Biochemist: This site on ribosomal protein L14E/L6E/L27E is rich in lysine, with arginine, aspartates, histidines and tyrosines mixed in. How does a minibinder compete with water for such a polar surface?

The target sequence is: MEITTGTIVKSLAGHDKEEVFFILREEGEYVYLVDGKYRTLDKPKKKNRKHVETVSCEAGSPGEKIREGQRVTDEEIARFIKCFKKQKK

The starting binder is: GLRRALRRIARLSGERARLHRELQRLLERYRPELAEEILRIAAREARPVFRILRIAEENIGANNPILRRIYWEADDIDEELVDIVYEIEQ

Predicted structure:
Amino acid sequence: MEITTGTIVKSLAGHDKEEVFFILREEGEYVYLVDGKYRTLDKPKKKNRKHVETVSCEAGSPGEKIREGQRVTDEEIARFIKCFKKQKK
Amino acid sequence: GLRRALRRIARLSGERARLHRELQRLLERYRPELAEEILRIAAREARPVFRILRIAEENIGANNPILRRIYWEADDIDEELVDIVYEIEQ
Repeated sequence: MEITTGTIVKSLAGHDKEEVFFILREEGEYVYLVDGKYRTLDKPKKKNRKHVETVSCEAGSPGEKIREGQRVTDEEIARFIKCFKKQKK
Repeated sequence: GLRRALRRIARLSGERARLHRELQRLLERYRPELAEEILRIAAREARPVFRILRIAEENIGANNPILRRIYWEADDIDEELVDIVYEIEQ
């Protein structure tokens, strides 16, 4: 079973195609995405799950903190995504 | 010079948008099955705004609240267009 909060997805459609995001939460057919820079925690992007592809199943420190009820920062999320991109390249 | 040229481009873009709406109304009347093509054209017209926003960010700063609001609104609109096009293609 995929862990959704804290996983990283890639956009499959839209102007943001191929960009990666951190899943903040799920709601029905939709996921709420943040990137720590343009779509921050206070303004997550709502996107249909059909238009994303999971590219990391492992929730890192930011995802674990959210599940434990701890607050995270946009800087932590941006760094987490940046680290992921360096690993995939 | 440059300021005058930029104002002309903005005005011509508005005139183009008006003509696109008129054409859309005509096509919907005669060929409503062409809605997918109309929506794809509309989506394509929306995407240059993201290039303009990047330039503005680089020159004004990413923290400008007006720029952030414009980005959120444009980004949310793009997501709605993506969903609409997907539903039509089903």

Structural biologist: The structures and binding effects I describe all come from computer prediction, not from laboratory measurement. The binder lays its fourth helix across the target's loops and strands, presenting acidic and aromatic side chains. Its third helix and a loop add further contacts.

Biochemist: Suppose I order Arg68Asp/Asp78Gln. Does it bind better or worse than the starting design?

Structural biologist: Worse; predicted binding drops. Binder Arg68 hydrogen-bonds to target Thr40 and pairs with target Asp42, while binder Asp78 hydrogen-bonds to the backbone of target His15. The variant cannot be placed reliably. An aspartate facing Asp42 may be repelled, but either mutation could be responsible.

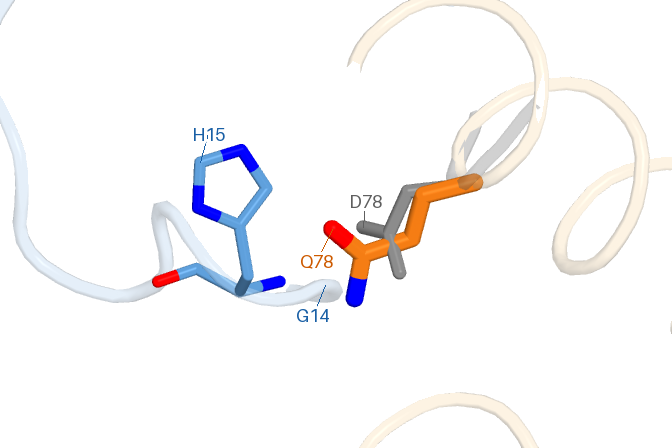
Asp78Gln is shown beside target Gly14 and His15, with the old side chain gray, the new one orange and target residues blue. These views use one predicted model apiece and draw its polar contacts as dashes; the description keeps to bonds found in a majority of the models.

Biochemist: Does Phe50Met/Asp76Glu retain less affinity?

Structural biologist: Yes, it is predicted to retain less. Originally, binder Phe50 rests against target His15, and binder Asp76 forms a salt bridge with target Arg39. With the variant's placement uncertain, I cannot separate losing the ring from lengthening the acid.

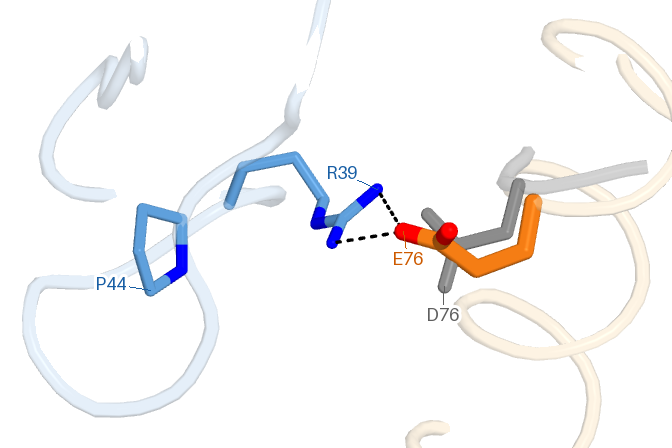
Asp76Glu is shown with target Arg39 and Pro44.

Biochemist: Is the Glu79Arg version a better binder?

Structural biologist: No, it is modelled as a poorer one, with no dependable binding position. Glu79, on the fourth helix, bridges target Lys45 and Lys47. Arginine probably turns that attraction into repulsion, even though target Asp16 is nearby.

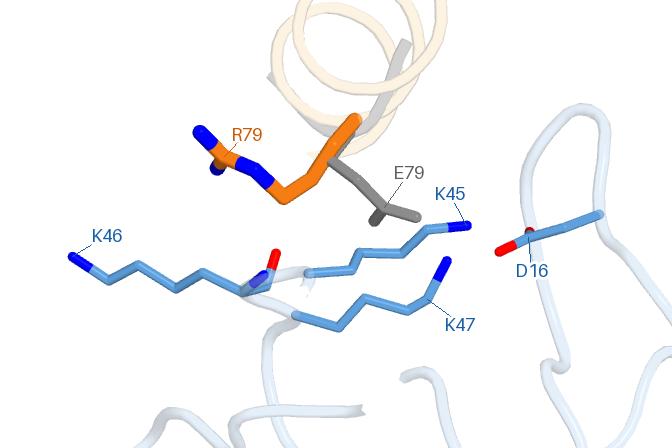
Glu79Arg is shown with target Asp16, Lys45 and Lys47.

Biochemist: Which direction does binding move with Asp75Gln/Asp78Gln?

Structural biologist: Sharply downward in the prediction. Binder Asp75 bridges target Arg39 and Lys45, and both aspartates hydrogen-bond to target His15. The variant finds no clear fit. Neutral glutamine cannot form salt bridges, which may explain the loss, though neither mutation is tested alone.

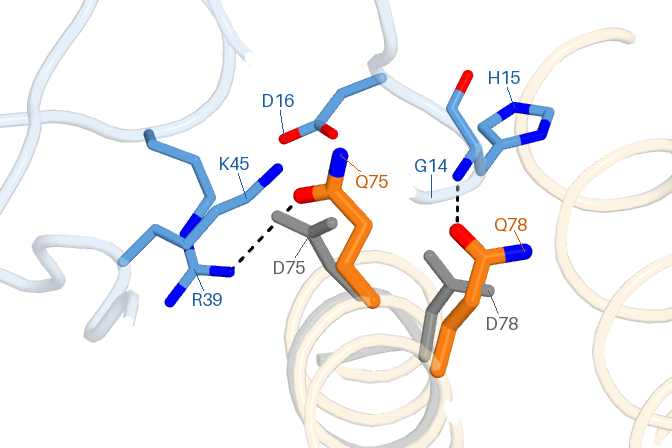
Asp75Gln/Asp78Gln is shown with target His15, Asp16, Arg39 and Lys45.

Biochemist: So if I introduce Trp72Asp, does binding go down?

Structural biologist: Yes, computed binding drops steeply, and the arrangement becomes uncertain. Trp72, on the fourth helix, lies against target Arg39 and Lys43 and hydrogen-bonds to the backbone of target Tyr38. A small acid apparently cannot replace a broad ring against those long, positive side chains.

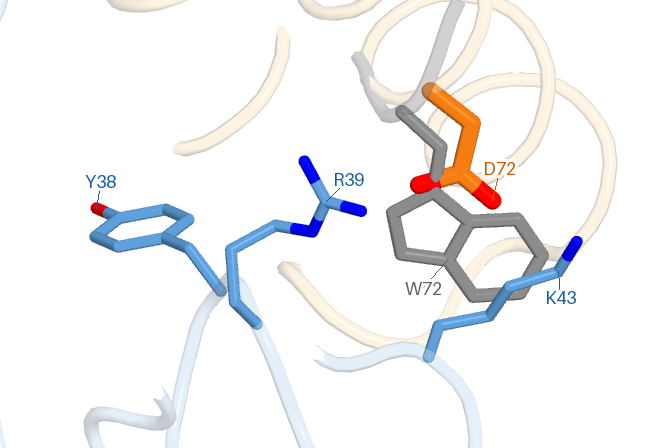
Trp72Asp is overlaid on the earlier design's pose, beside target Tyr38, Arg39 and Lys43.

Biochemist: Rate Glu79Asp: helps, hurts or neutral?

Structural biologist: Neutral, by prediction, so the starting design remains the current lead. The shorter acid gives up packing against target Lys45 and Lys47 but keeps both salt bridges. Charge seems to matter more here than length.

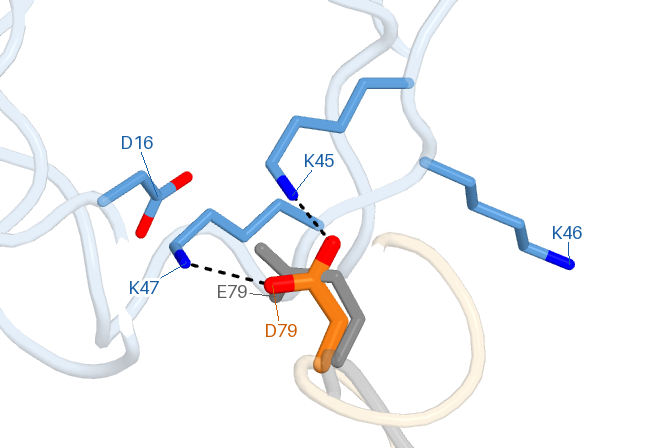
Glu79Asp is shown with target Asp16, Lys45 and Lys47.

Biochemist: Would Phe50Tyr/Arg68Lys bind better or worse than the current lead?

Structural biologist: Worse; modelled binding falls. Binder Tyr50 still meets target His15, but Lys68 does not sustain arginine's links to target Thr40 and Asp42. Binder Glu57 also stops packing against target Tyr38. Arginine's longer reach and forked tip may matter, although the tyrosine could contribute to the loss.

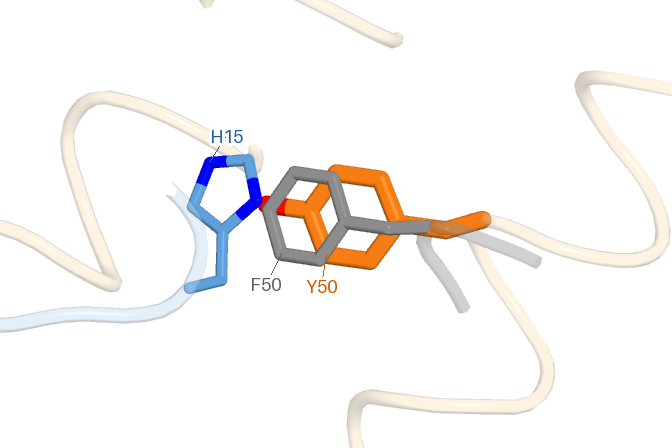
Phe50Tyr is shown with target His15.

Biochemist: Does Tyr71Asp hold less affinity?

Structural biologist: Yes, far less is predicted. Tyr71, on the fourth helix, nestles against target Tyr38 and Arg39, whereas the aspartate variant has no convincing docking position. Here too, aromatic surface seems more valuable than another negative charge.

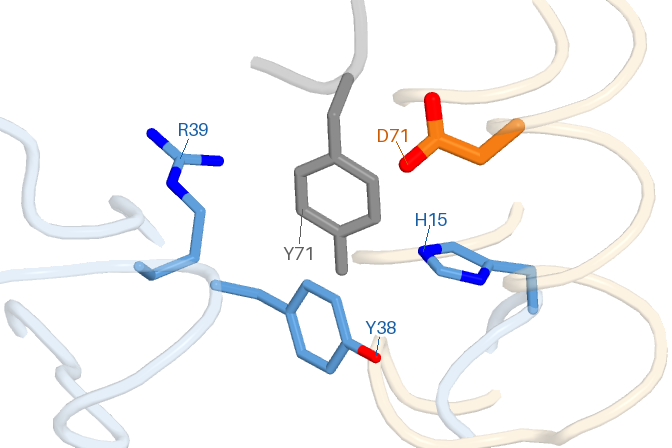
Tyr71Asp is overlaid on the earlier design's pose, beside target His15, Tyr38 and Arg39.

Biochemist: Does Phe50Asp make a better binder than the current lead?

Structural biologist: No, they are predicted to be on par, so phenylalanine stays. From the third helix, aspartate keeps the contact with target His15 and adds a hydrogen bond to it. Meanwhile, binder Asp78 loses its bond to that histidine's backbone, perhaps cancelling the gain.

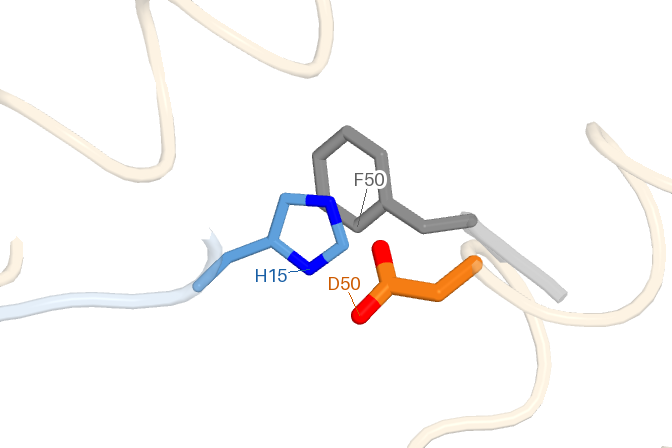
Phe50Asp is shown with target His15.

Biochemist: Which way does Val82Leu move binding?

Structural biologist: Nowhere; computed binding stays flat, and valine is kept. Either side chain on the fourth helix touches target Ala13 and His51, so there seems to be room for an extra carbon. Binder Asp83 trades its hydrogen bond with target His51 for bonding and packing with target Tyr30.

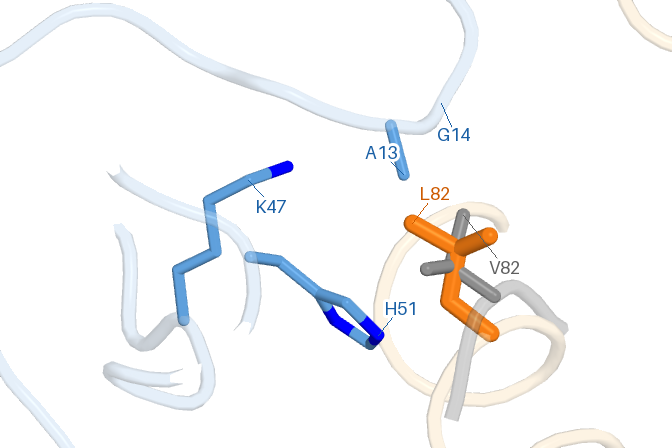
Val82Leu is shown with target Ala13, Gly14, Lys47 and His51.

Biochemist: If I put in Trp72Glu, does binding fall?

Structural biologist: Yes, it is expected to fall a long way, and no trustworthy complex emerges. Glutamate reaches farther than aspartate yet also fares badly, reinforcing the idea that target Arg39 and Lys43 favor a ring here.

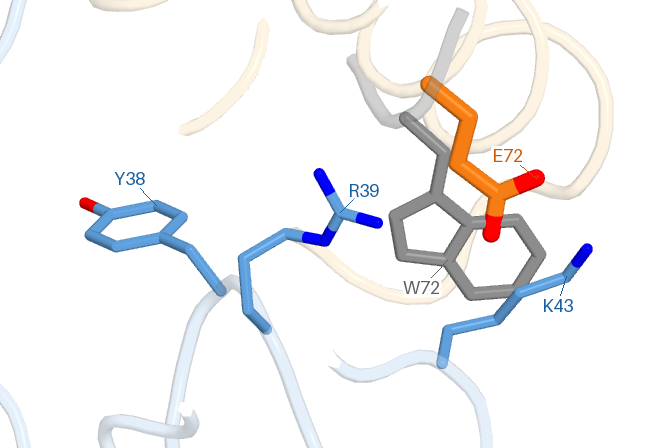
Trp72Glu is overlaid on the earlier design's pose, beside target Tyr38, Arg39 and Lys43.

Biochemist: Does Asp75Trp help, hurt or do neither?

Structural biologist: It hurts predicted binding badly and leaves the binder's position unresolved. Tryptophan removes the charge that pairs with target Arg39 and Lys45, and its bulk may crowd target His15, the aspartate's hydrogen-bond partner.

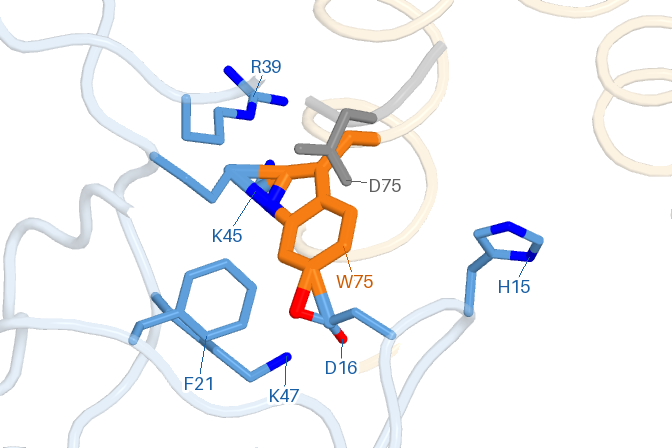
Asp75Trp is shown with target His15, Asp16, Phe21, Arg39, Lys45 and Lys47.

Biochemist: I am considering Arg47Met/Glu57Pro. Better or worse?

Structural biologist: Far worse in the model, with no settled placement. Binder Arg47, in a loop, contacts target Gly14 and His15, while binder Glu57 touches and hydrogen-bonds to target Tyr38. Proline lacks a backbone amide hydrogen and may distort the third helix, but its effect cannot be separated from methionine's.

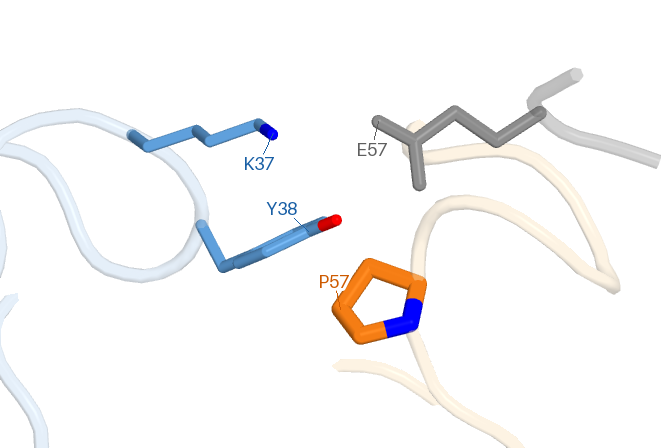
Glu57Pro is overlaid on the earlier design's pose, beside target Lys37 and Tyr38.

Biochemist: Does Glu57Arg retain less affinity than the current lead?

Structural biologist: No, it is predicted to hold much more, and it becomes the current lead. Arginine still lies against target Tyr38 but lacks glutamate's hydrogen bond, so the contacts alone do not explain the gain. Its positive tip might favor the aromatic ring, or it might steady the binder's own fold.

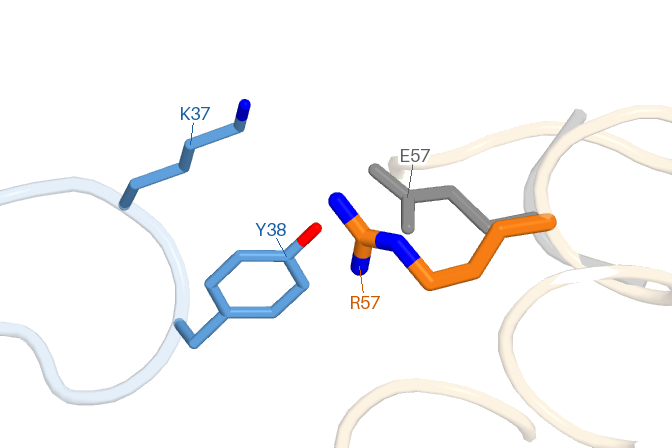
Glu57Arg is shown with target Lys37 and Tyr38.

Biochemist: On that background, is His20Gln/Arg47Gln a better binder?

Structural biologist: Yes, it is the better binder by prediction, and both mutations join the current lead. Position 20, on the binder's first helix, has no stable target contact before or after. Binder Arg47 now only grazes target Gly14 and His15, and Gln47 just brushes His15. These contacts reveal neither the reason nor which mutation matters.

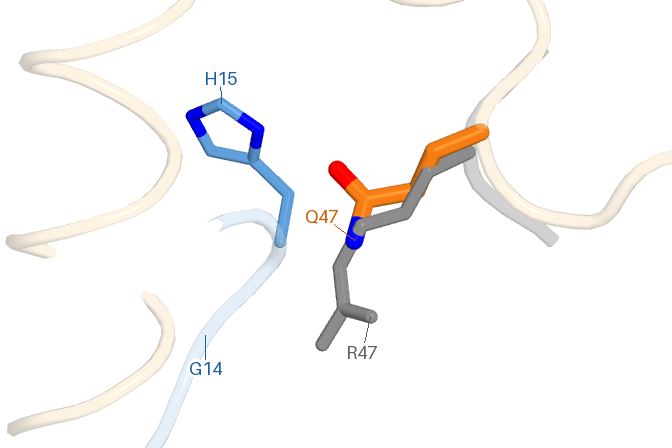
Arg47Gln is shown with target Gly14 and His15.

Biochemist: Where does binding go with Trp72Tyr?

Structural biologist: It stays level in the prediction, so tryptophan remains. Tyrosine preserves the packing against target Arg39 and Lys43 and adds a hydrogen bond to target Thr40. Set against the two acids, this suggests that an aromatic face is the important feature.

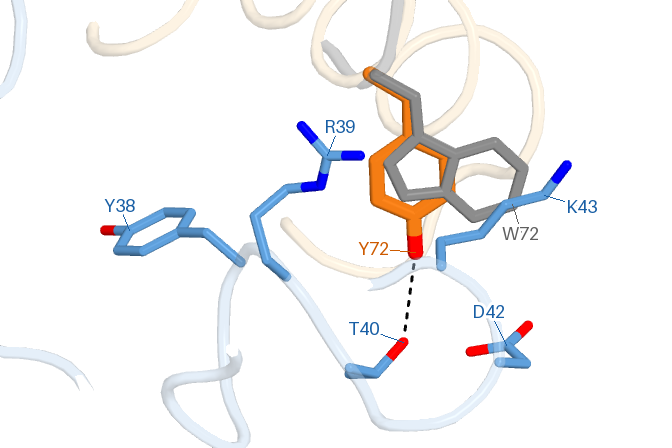
Trp72Tyr is shown with target Arg39, Thr40 and Lys43.

Biochemist: If I introduce Val82Trp, does binding go down?

Structural biologist: Yes, modelled binding drops. Tryptophan keeps valine's contact with target Ala13 but meets target Gly14 instead of His51. Binder Asp83 loses its hydrogen bond to His51, and binder Arg68 its salt bridge to target Asp42. The large ring may nudge the whole helix.

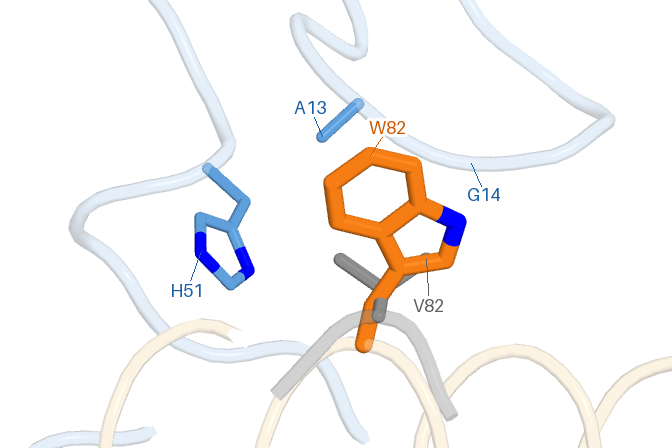
Val82Trp is shown with target Ala13, Gly14 and His51.

Biochemist: Which design comes out best overall?

Structural biologist: The one carrying His20Gln/Arg47Gln/Glu57Arg. It is predicted to bind far better than the start, and its interface is modelled with confidence.

Its sequence is: GLRRALRRIARLSGERARLQRELQRLLERYRPELAEEILRIAAREAQPVFRILRIARENIGANNPILRRIYWEADDIDEELVDIVYEIEQ

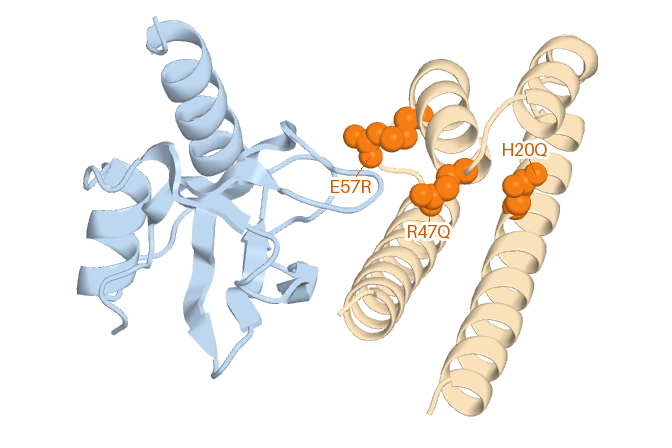
The whole final complex is shown with the target pale blue, the binder pale orange and side chains that differ from the start as orange spheres.

Biochemist: So what does this target want from a binder?

Structural biologist: The predictions favor a fourth helix that combines rings with well-placed charges. That means tyrosine at binder position 71 and tryptophan or tyrosine at 72, together covering target Tyr38, Arg39 and Lys43. It also means aspartate at 75 and either acid at 79, facing the target's Arg39, Lys45 and Lys47 cluster, with valine or leucine at 82. Binder Arg68, Asp76 and Asp78 look worth keeping, though they change only in paired mutations.

On the third helix, the predictions strongly favor arginine at 57 beside target Tyr38, while position 50 accepts phenylalanine or aspartate. The binder's glutamines at 20 and 47 are favored as a pair. The changes to avoid are acids at 71 or 72, arginine at 79, tryptophan at 75 or 82, and probably proline at 57.